A nanobody against a HEAT repeat protein, swap by swap

The starting design was a 122-residue nanobody that sat with all three CDR loops against helices and loops of a HEAT repeat domain-containing protein from Streptomycetaceae, possibly a single domain of it. Every structure and binding outcome here was a computed prediction, not a measurement.

Target: MPWRCIEAAGEPGDPDTLRAALHWFGLRRRGPLERLTPLAAHPDPTVRRELVRAVQGWSTPGVADLLDGLAADPHPDVREAVADVRAL

Starting design: QVQLQESGGGLVQAGGSLRLSCAKSGRSSSIVYMGWFRQAPGKEREFVAAISVSYATTNYADSVKGRFTILRDKGMNTAYLQMNSLEPEDTAVYYCAASNYGPYYESHYPFWGQGTQVTVSS

This is the structural model for those sequences.
């Protein structure tokens, strides 16, 4: 279950596994945002970038605030991903 | 509900050091960052530092990089701000806060402590 990989608090999860789980949530076009928002602080920028892509188009309250935080991400690829999803 | 309590403020000479502590209590499932802000007399409150709850990822304001270190106790819900090489312009009320989203914006921090005064004398 993708939840097992995302719920590993306190330690960075394997980036490949986390990206796969985020991709799965993105295909559902909805998900438990509260459990995903901690990934905005993940040390691997490819995980943070995939988080941006996963929540694209979700109507869940809080997505706009999540993307606002990631728009100020130190990594340019994450900032670019935020700009891309906001451009439609 | 999350409650935050600061300690460790005081008076210190320029060049000196202080360590601030912030104890968080209550449910924290939605908290992404614990952070510190400060407000000097006559100025707007500004971001100082933040540390992520899940990954210990740190973010610092440019004005404190290399002088301040944010730390946390593993599993203890306490954040610390180690302030070294203090300057008179570091004089401010320092606030602990907890964010649901990003580290930088006050609007992302719904939970705040009462503030602790730090005074740096020349």
């Amino acid at each position: 279950m993708p939840w097992r990989c995302i719920e590993a608090a306190g330690e960075p999860g394997d980036p490949d596994t986390l990206r796969a789980a985020l991709h799965w949530f993105g295909l559902r076009r909805r998900g438990p945002l509260e459990r995903l928002t901690p990934l905005a602080a993940h040390p691997d920028p490819t995980v943070r970038r995939e988080l941006v892509r996963a929540v694209q188009g979700w109507s869940t309250p809080g997505v706009a605030d999540l993307l606002d935080g990631l728009a100020a991400d130190p990594h340019p690829d994450v900032r670019e991903a935020v700009a891309d999803v906001r451009a439609l | 509900q999350v409650q935050l309590q600061e300690s460790g403020g005081g008076l210190v000479q320029a060049g000196g050091s202080l360590r601030l502590s912030c104890a968080k209590s209550g449910r924290s499932s939605s908290i992404v960052y614990m952070g510190w802000f400060r407000q000097a007399p006559g100025k707007e409150r500004e971001f100082v530092a933040a540390i992520s709850v899940s990954y210990a990822t740190t973010n610092y304001a440019d004005s404190v990089k290399g002088r301040f270190t944010i730390l946390r106790d593993k599993g203890m819900n306490t954040a610390y701000l180690q302030m070294n090489s203090l300057e008179p312009e570091d004089t401010a009320v320092y606030y602990c806060a907890a964010s649901n989203y990003g580290p930088y914006y006050e609007s992302h921090y719904p939970f705040w402590g009462q503030g602790t005064q730090v005074t740096v004398s020349s």

Numbering runs sequentially along each chain, without an antibody scheme. In CDR1, Val32 lay against target Thr37 and Pro38, and Tyr33 against target Ala41. In CDR2, Tyr55 nestled among target Glu11, Pro12, Leu39, Ala41, His42 and Pro43, while binder Ser54 and Thr57 hydrogen-bonded to the target backbone at Gly10 and Ala41, respectively. In CDR3, Tyr101 covered target Gly62, Asp65 and Leu66, Tyr104 met target Ala72, and His108 rested on target Asp65 and Asp68. Each candidate was built on and compared with the working design, the best so far.

1. Predicted binding after p.Tyr101Ser + p.Tyr104Glu deteriorated sharply. Both tyrosines had rested on the target between Gly62 and Ala72, and without them the nanobody could not be placed reliably. Lost aromatic surface was a plausible cause, though neither swap was tested alone.

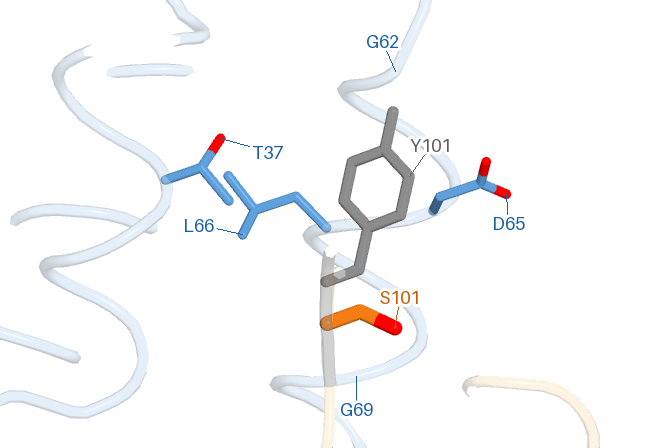
The p.Tyr101Ser swap near target Gly62, Asp65 and Leu66, with the old side chain gray, the new one orange and target residues blue. Only one of the repeated predictions is pictured each time, with dashes for its possible hydrogen bonds; the text follows the consensus of the predictions, so the two can differ.

2. As a result of p.Val32Ile + p.His108Gly, modelled affinity fell steeply. No dependable pose emerged. Isoleucine may have crowded target Thr37 and Pro38, while glycine left no side chain to lie against target Asp65 and Asp68.

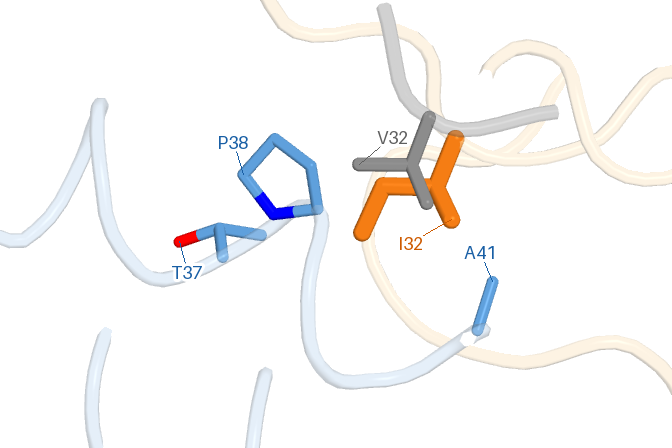
The p.Val32Ile swap beside target Thr37, Pro38 and Ala41.

3. The pair p.Tyr55Arg + p.Tyr105Trp was predicted to be a major setback. Binder Tyr55 had fitted broadly between target Pro12 and Pro43, whereas Tyr105 only grazed target Asp68 and Ala72. The candidate's placement was uncertain, but flexible, charged arginine was probably a poor substitute for the ring.

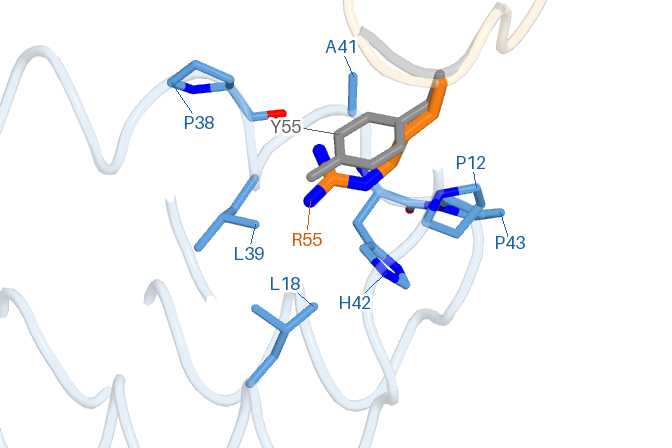
The p.Tyr55Arg swap, laid onto the earlier design's pose, near target Pro12, His42 and Pro43.

4. Computed binding strength for p.Tyr33Trp + p.Tyr105Lys seemed higher than for the working design. Trp33 kept the contact with target Ala41 using a larger ring, and Lys105 turned a glancing touch into a salt bridge with target Asp68. Either could have helped, and both were carried forward.

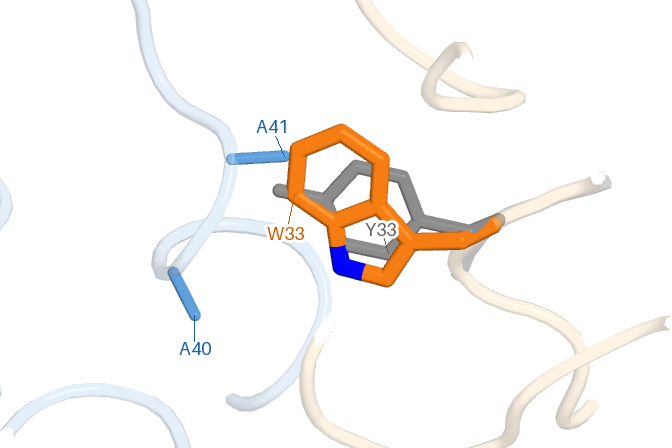
The p.Tyr33Trp swap beside target Ala40 and Ala41.

5. After p.Ser30Tyr + p.Tyr101Gln, predicted binding worsened greatly. Binder Ser30 had made no lasting contact, while Tyr101 had spanned target Thr37, Gly62, Asp65 and Leu66. Losing that ring was the likelier cause, although there was no trustworthy pose to inspect.

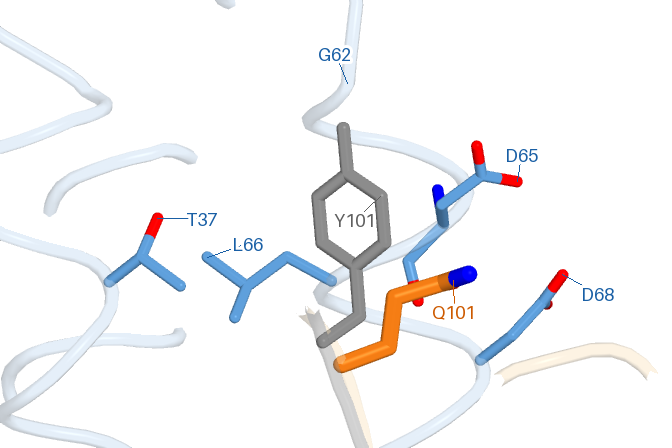
The p.Tyr101Gln swap near target Thr37, Gly62, Asp65 and Leu66.

6. With p.Trp33Asp + p.Tyr55Phe, expected affinity dropped heavily. The model found no convincing placement. Aspartate replaced the ring covering target Ala41 with a small charged group, and phenylalanine removed the hydroxyl of binder Tyr55, so the hydroxyl's own importance stayed unresolved.

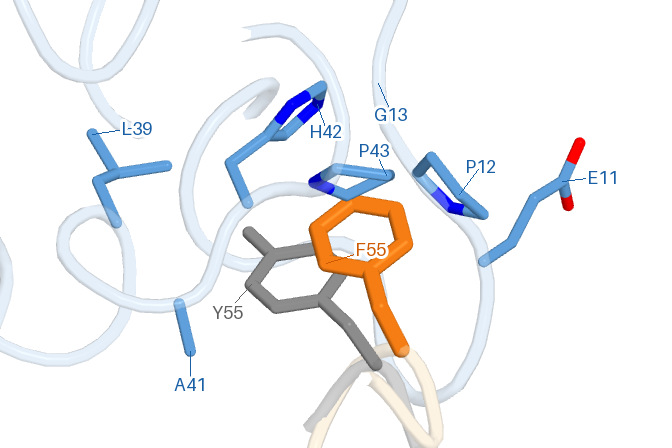
The p.Tyr55Phe swap, laid onto the earlier design's pose, near target Glu11, Pro12 and His42.

7. The pair p.Ser54Asn + p.His108Leu was a wash in the predictions and was not kept. Binder position 54 stayed marginal. Leu108 still lay against target Asp65 and Asp68, but lacked the hydrogen bond that histidine made to the Asp65 backbone in the working design. The salt bridge from binder Lys105 also disappeared, so these polar contacts were perhaps dispensable or compensated.

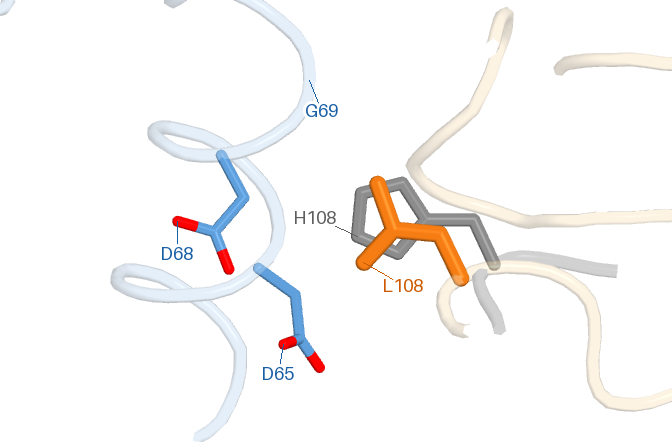
The p.His108Leu swap beside target Asp65, Asp68 and Gly69.

8. Modelled binding for p.Asn100Arg + p.His108Leu seemed stronger than for the working design, and both swaps were kept. Leu108 again rested on target Asp65 and Asp68, while Arg100, like the asparagine, only brushed target Thr37. Comparison with candidate 7 suggested that the accompanying swap mattered. Positive charge might suit this acidic region, but the contacts did not explain the gain.

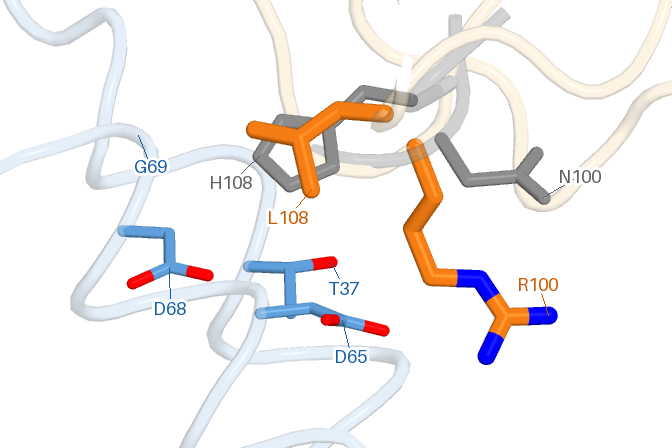
The p.Asn100Arg + p.His108Leu swaps with target Thr37, Asp65 and Asp68.

9. Predicted binding after p.Ser52Ala + p.Tyr104Phe improved, and both swaps entered the working design. Ala52, like serine, scarcely reached target Ala41. Phe104 kept the contact with target Ala72 and added target Pro74. Each swap removed a hydroxyl beside nonpolar residues, which may have made burial easier.

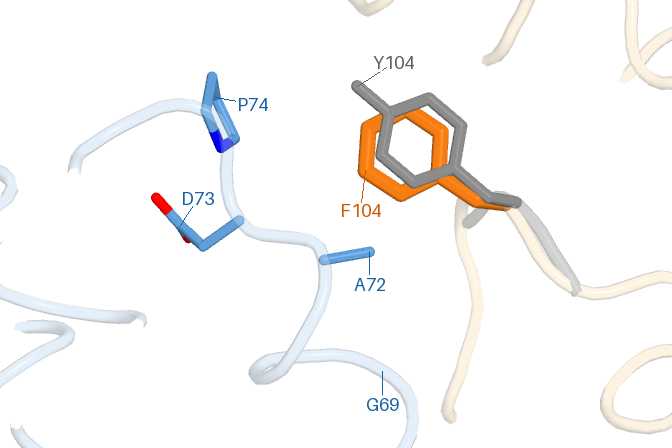
The p.Tyr104Phe swap beside target Ala72 and Pro74.

10. As a result of p.Tyr55Gly + p.Leu108Met, computed affinity decreased sharply. The nanobody had no reliable pose. Methionine preserved hydrophobic character at binder position 108, so suspicion fell mainly on glycine, which deleted the ring lying against target Glu11, Pro12, Ala41, His42 and Pro43.

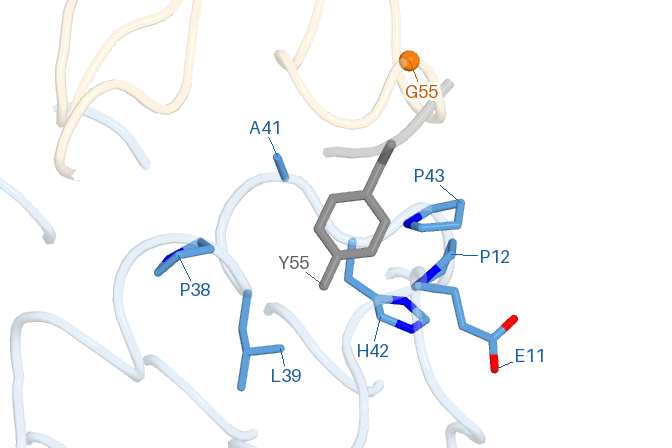
The p.Tyr55Gly swap among target Glu11, Pro12, His42 and Pro43.

11. The pair p.Val32Leu + p.Thr57Ser was a large predicted setback. Leu32 still met target Thr37 and Pro38, and Ser57 still hydrogen-bonded to the backbone of target Ala41, so the contacts offered no explanation. Both original residues were beta-branched, and their restricted shapes may have steadied the fit.

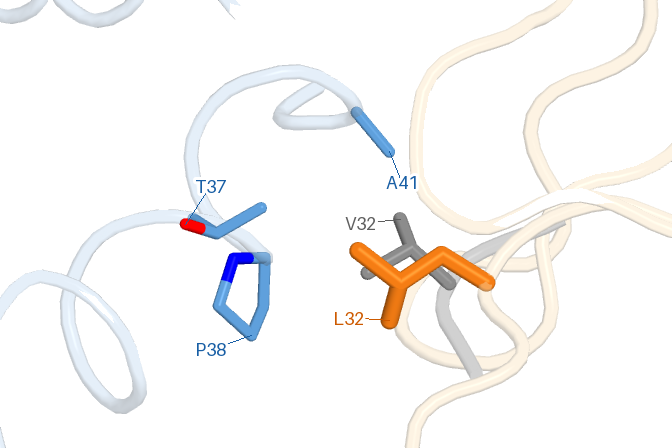
The p.Val32Leu swap beside target Thr37 and Pro38.

12. Expected binding strength for p.Phe104Leu + p.Leu108Tyr was far below that of the working design. Leu104 lost target Pro74 and only skimmed target Ala72. Tyr108 exchanged target Asp65 for Gly69 and hydrogen-bonded to the backbone of target Asp68, while binder Tyr101 lost target Gly62. The new bond apparently could not repay the disturbed packing.

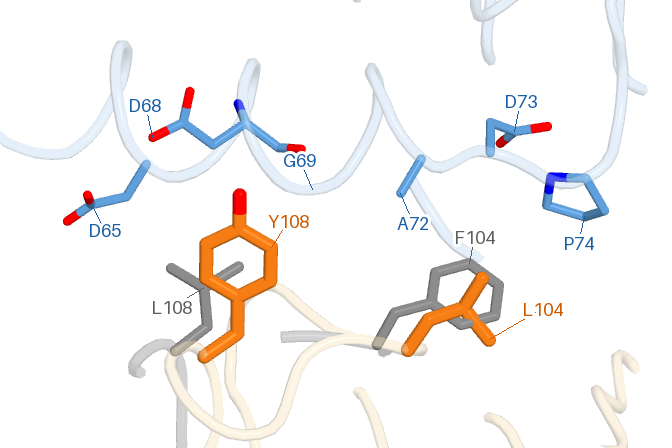
The p.Phe104Leu + p.Leu108Tyr swaps with target Asp65, Asp68, Ala72 and Pro74.

13. After p.Ala52Val + p.Ser54Lys, modelled binding deteriorated greatly. Ala52 had lightly touched target Ala41, and Ser54 had grazed target Gly10 and Glu11. Larger side chains may not have fitted there, although crowding could not be confirmed without a credible pose.

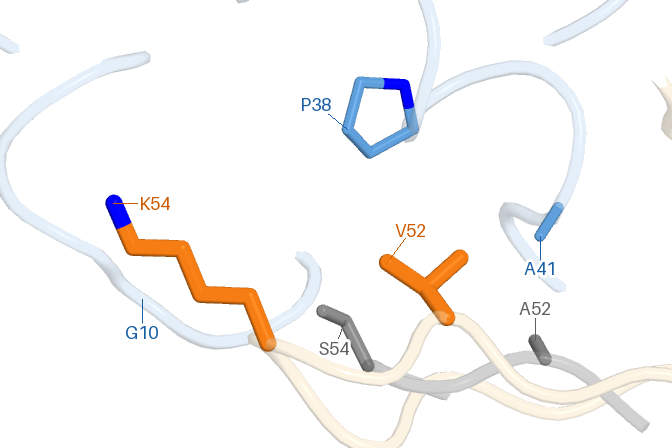
The p.Ala52Val + p.Ser54Lys swaps near target Gly10, Pro38 and Ala41.

14. With p.Arg100Tyr + p.Tyr101Lys, predicted affinity plunged. Arg100 had hardly touched the target, but Tyr101 had covered the patch around target Asp65 and Leu66. The candidate could not be positioned with confidence. Seemingly, neither a positive charge nor a tyrosine next door could replace that ring.

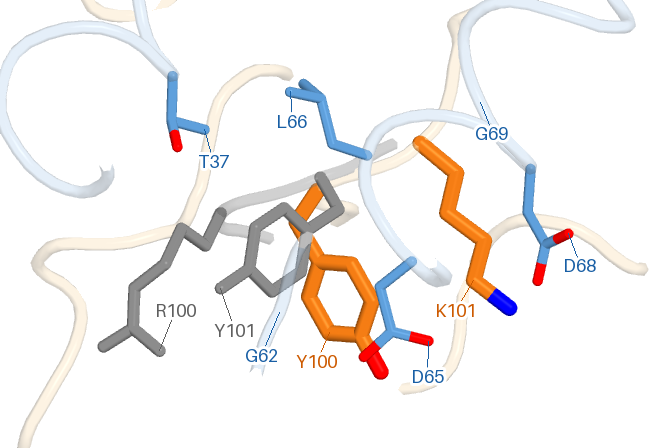
The p.Arg100Tyr + p.Tyr101Lys swaps near target Thr37, Asp65 and Leu66.

15. The pair p.Ser54Asn + p.Tyr55Asn was computed to be a severe setback. Binder Asn54 remained peripheral. Asn55 retained target Pro12 and hydrogen-bonded to the backbone of target Ala41, but gave up target Glu11, His42 and Pro43. Broad packing again appeared to be worth more than a new hydrogen bond.

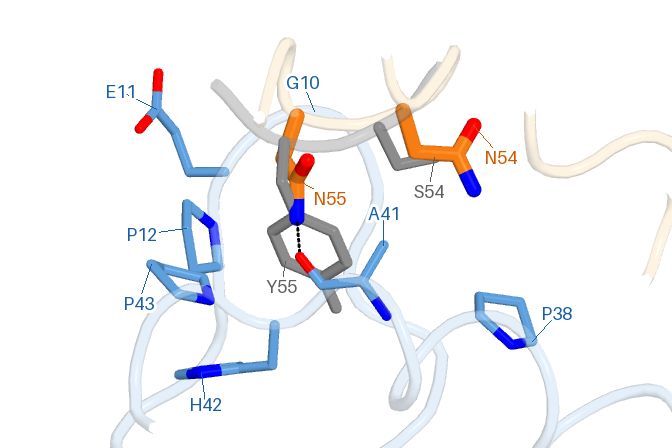
The p.Ser54Asn + p.Tyr55Asn swaps with target Gly10, Pro12, Ala41 and His42.

16. Modelled binding for p.Ser54Thr + p.Phe104Tyr seemed much weaker than for the working design. Thr54 only brushed target Gly10 and Pro38, Tyr104 kept target Ala72 and Pro74, and binder Tyr55 even gained target Pro38 and Leu39. These contacts did not account for the drop. The added methyl or the restored hydroxyl may have carried a cost.

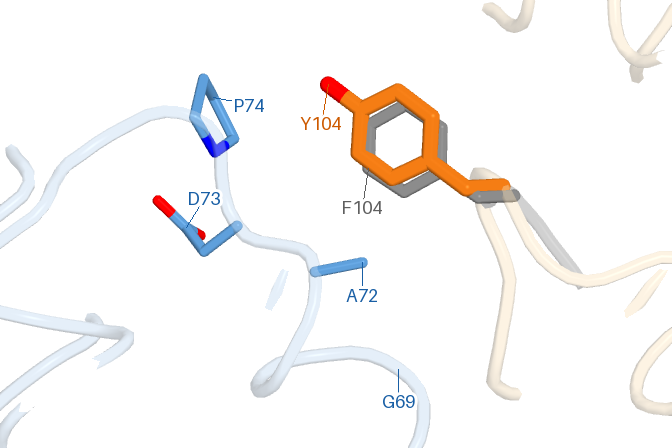
The p.Phe104Tyr swap beside target Ala72 and Pro74.

17. Predicted binding after p.Pro103Ser + p.Lys105Thr remained comparable, and the working design stood. Ser103 lost proline's faint touch on target Gly69. Lys105 by then only grazed target Asp68, and Thr105 similarly skimmed target Asp68 and Ala72, so there was probably little to lose.

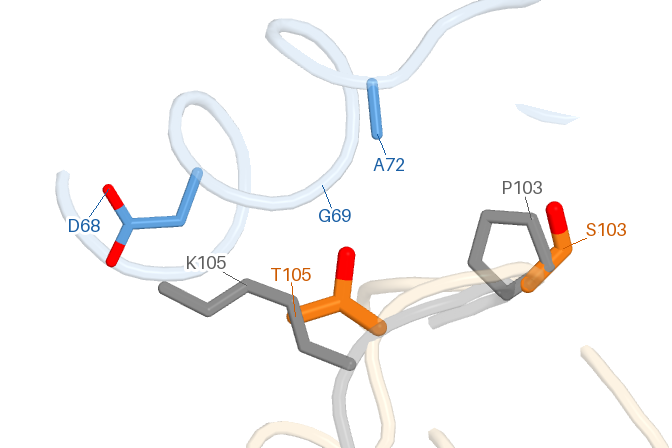
The p.Pro103Ser + p.Lys105Thr swaps near target Asp68, Gly69 and Ala72.

The best design overall was candidate 9, carrying p.Tyr33Trp + p.Ser52Ala + p.Asn100Arg + p.Tyr104Phe + p.Tyr105Lys + p.His108Leu. Its predicted binding was far better than that of the starting design, and its interface was modelled with moderate confidence.

Final design: QVQLQESGGGLVQAGGSLRLSCAKSGRSSSIVWMGWFRQAPGKEREFVAAIAVSYATTNYADSVKGRFTILRDKGMNTAYLQMNSLEPEDTAVYYCAASRYGPFKESLYPFWGQGTQVTVSS

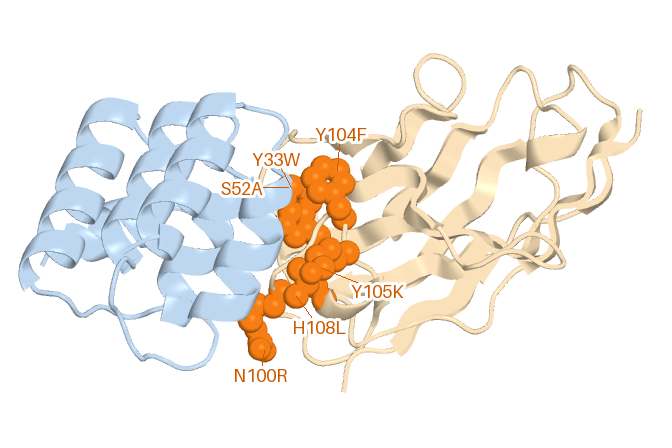
The whole final complex, with the target pale blue, the binder pale orange and side chains that differ from the start as orange spheres.

The predictions favored a binder that laid aromatic rings over the target's small residues and prolines, though paired swaps left each single-position preference an inference. Binder Tyr55, between target Pro12 and Pro43, and binder Tyr101, over target Gly62, Asp65 and Leu66, had the strongest support, since every candidate that replaced either fared far worse. Around them, the favored interface placed a large ring, Trp33, on target Ala41, a nonpolar ring, Phe104, on target Ala72 and Pro74, and aliphatic Leu108 against target Asp65 and Asp68. Compact Val32 fitted target Thr37 and Pro38, and Thr57 supplied a hydrogen bond to the backbone of target Ala41.

At the binder's margins, the predictions favored small residues at 52 and 54 and accommodated positive charge at 100 and 105, although the lysine appeared replaceable. They argued against removing the central rings, adding bulk at 32 or 52, and trading broad packing for an isolated hydrogen bond.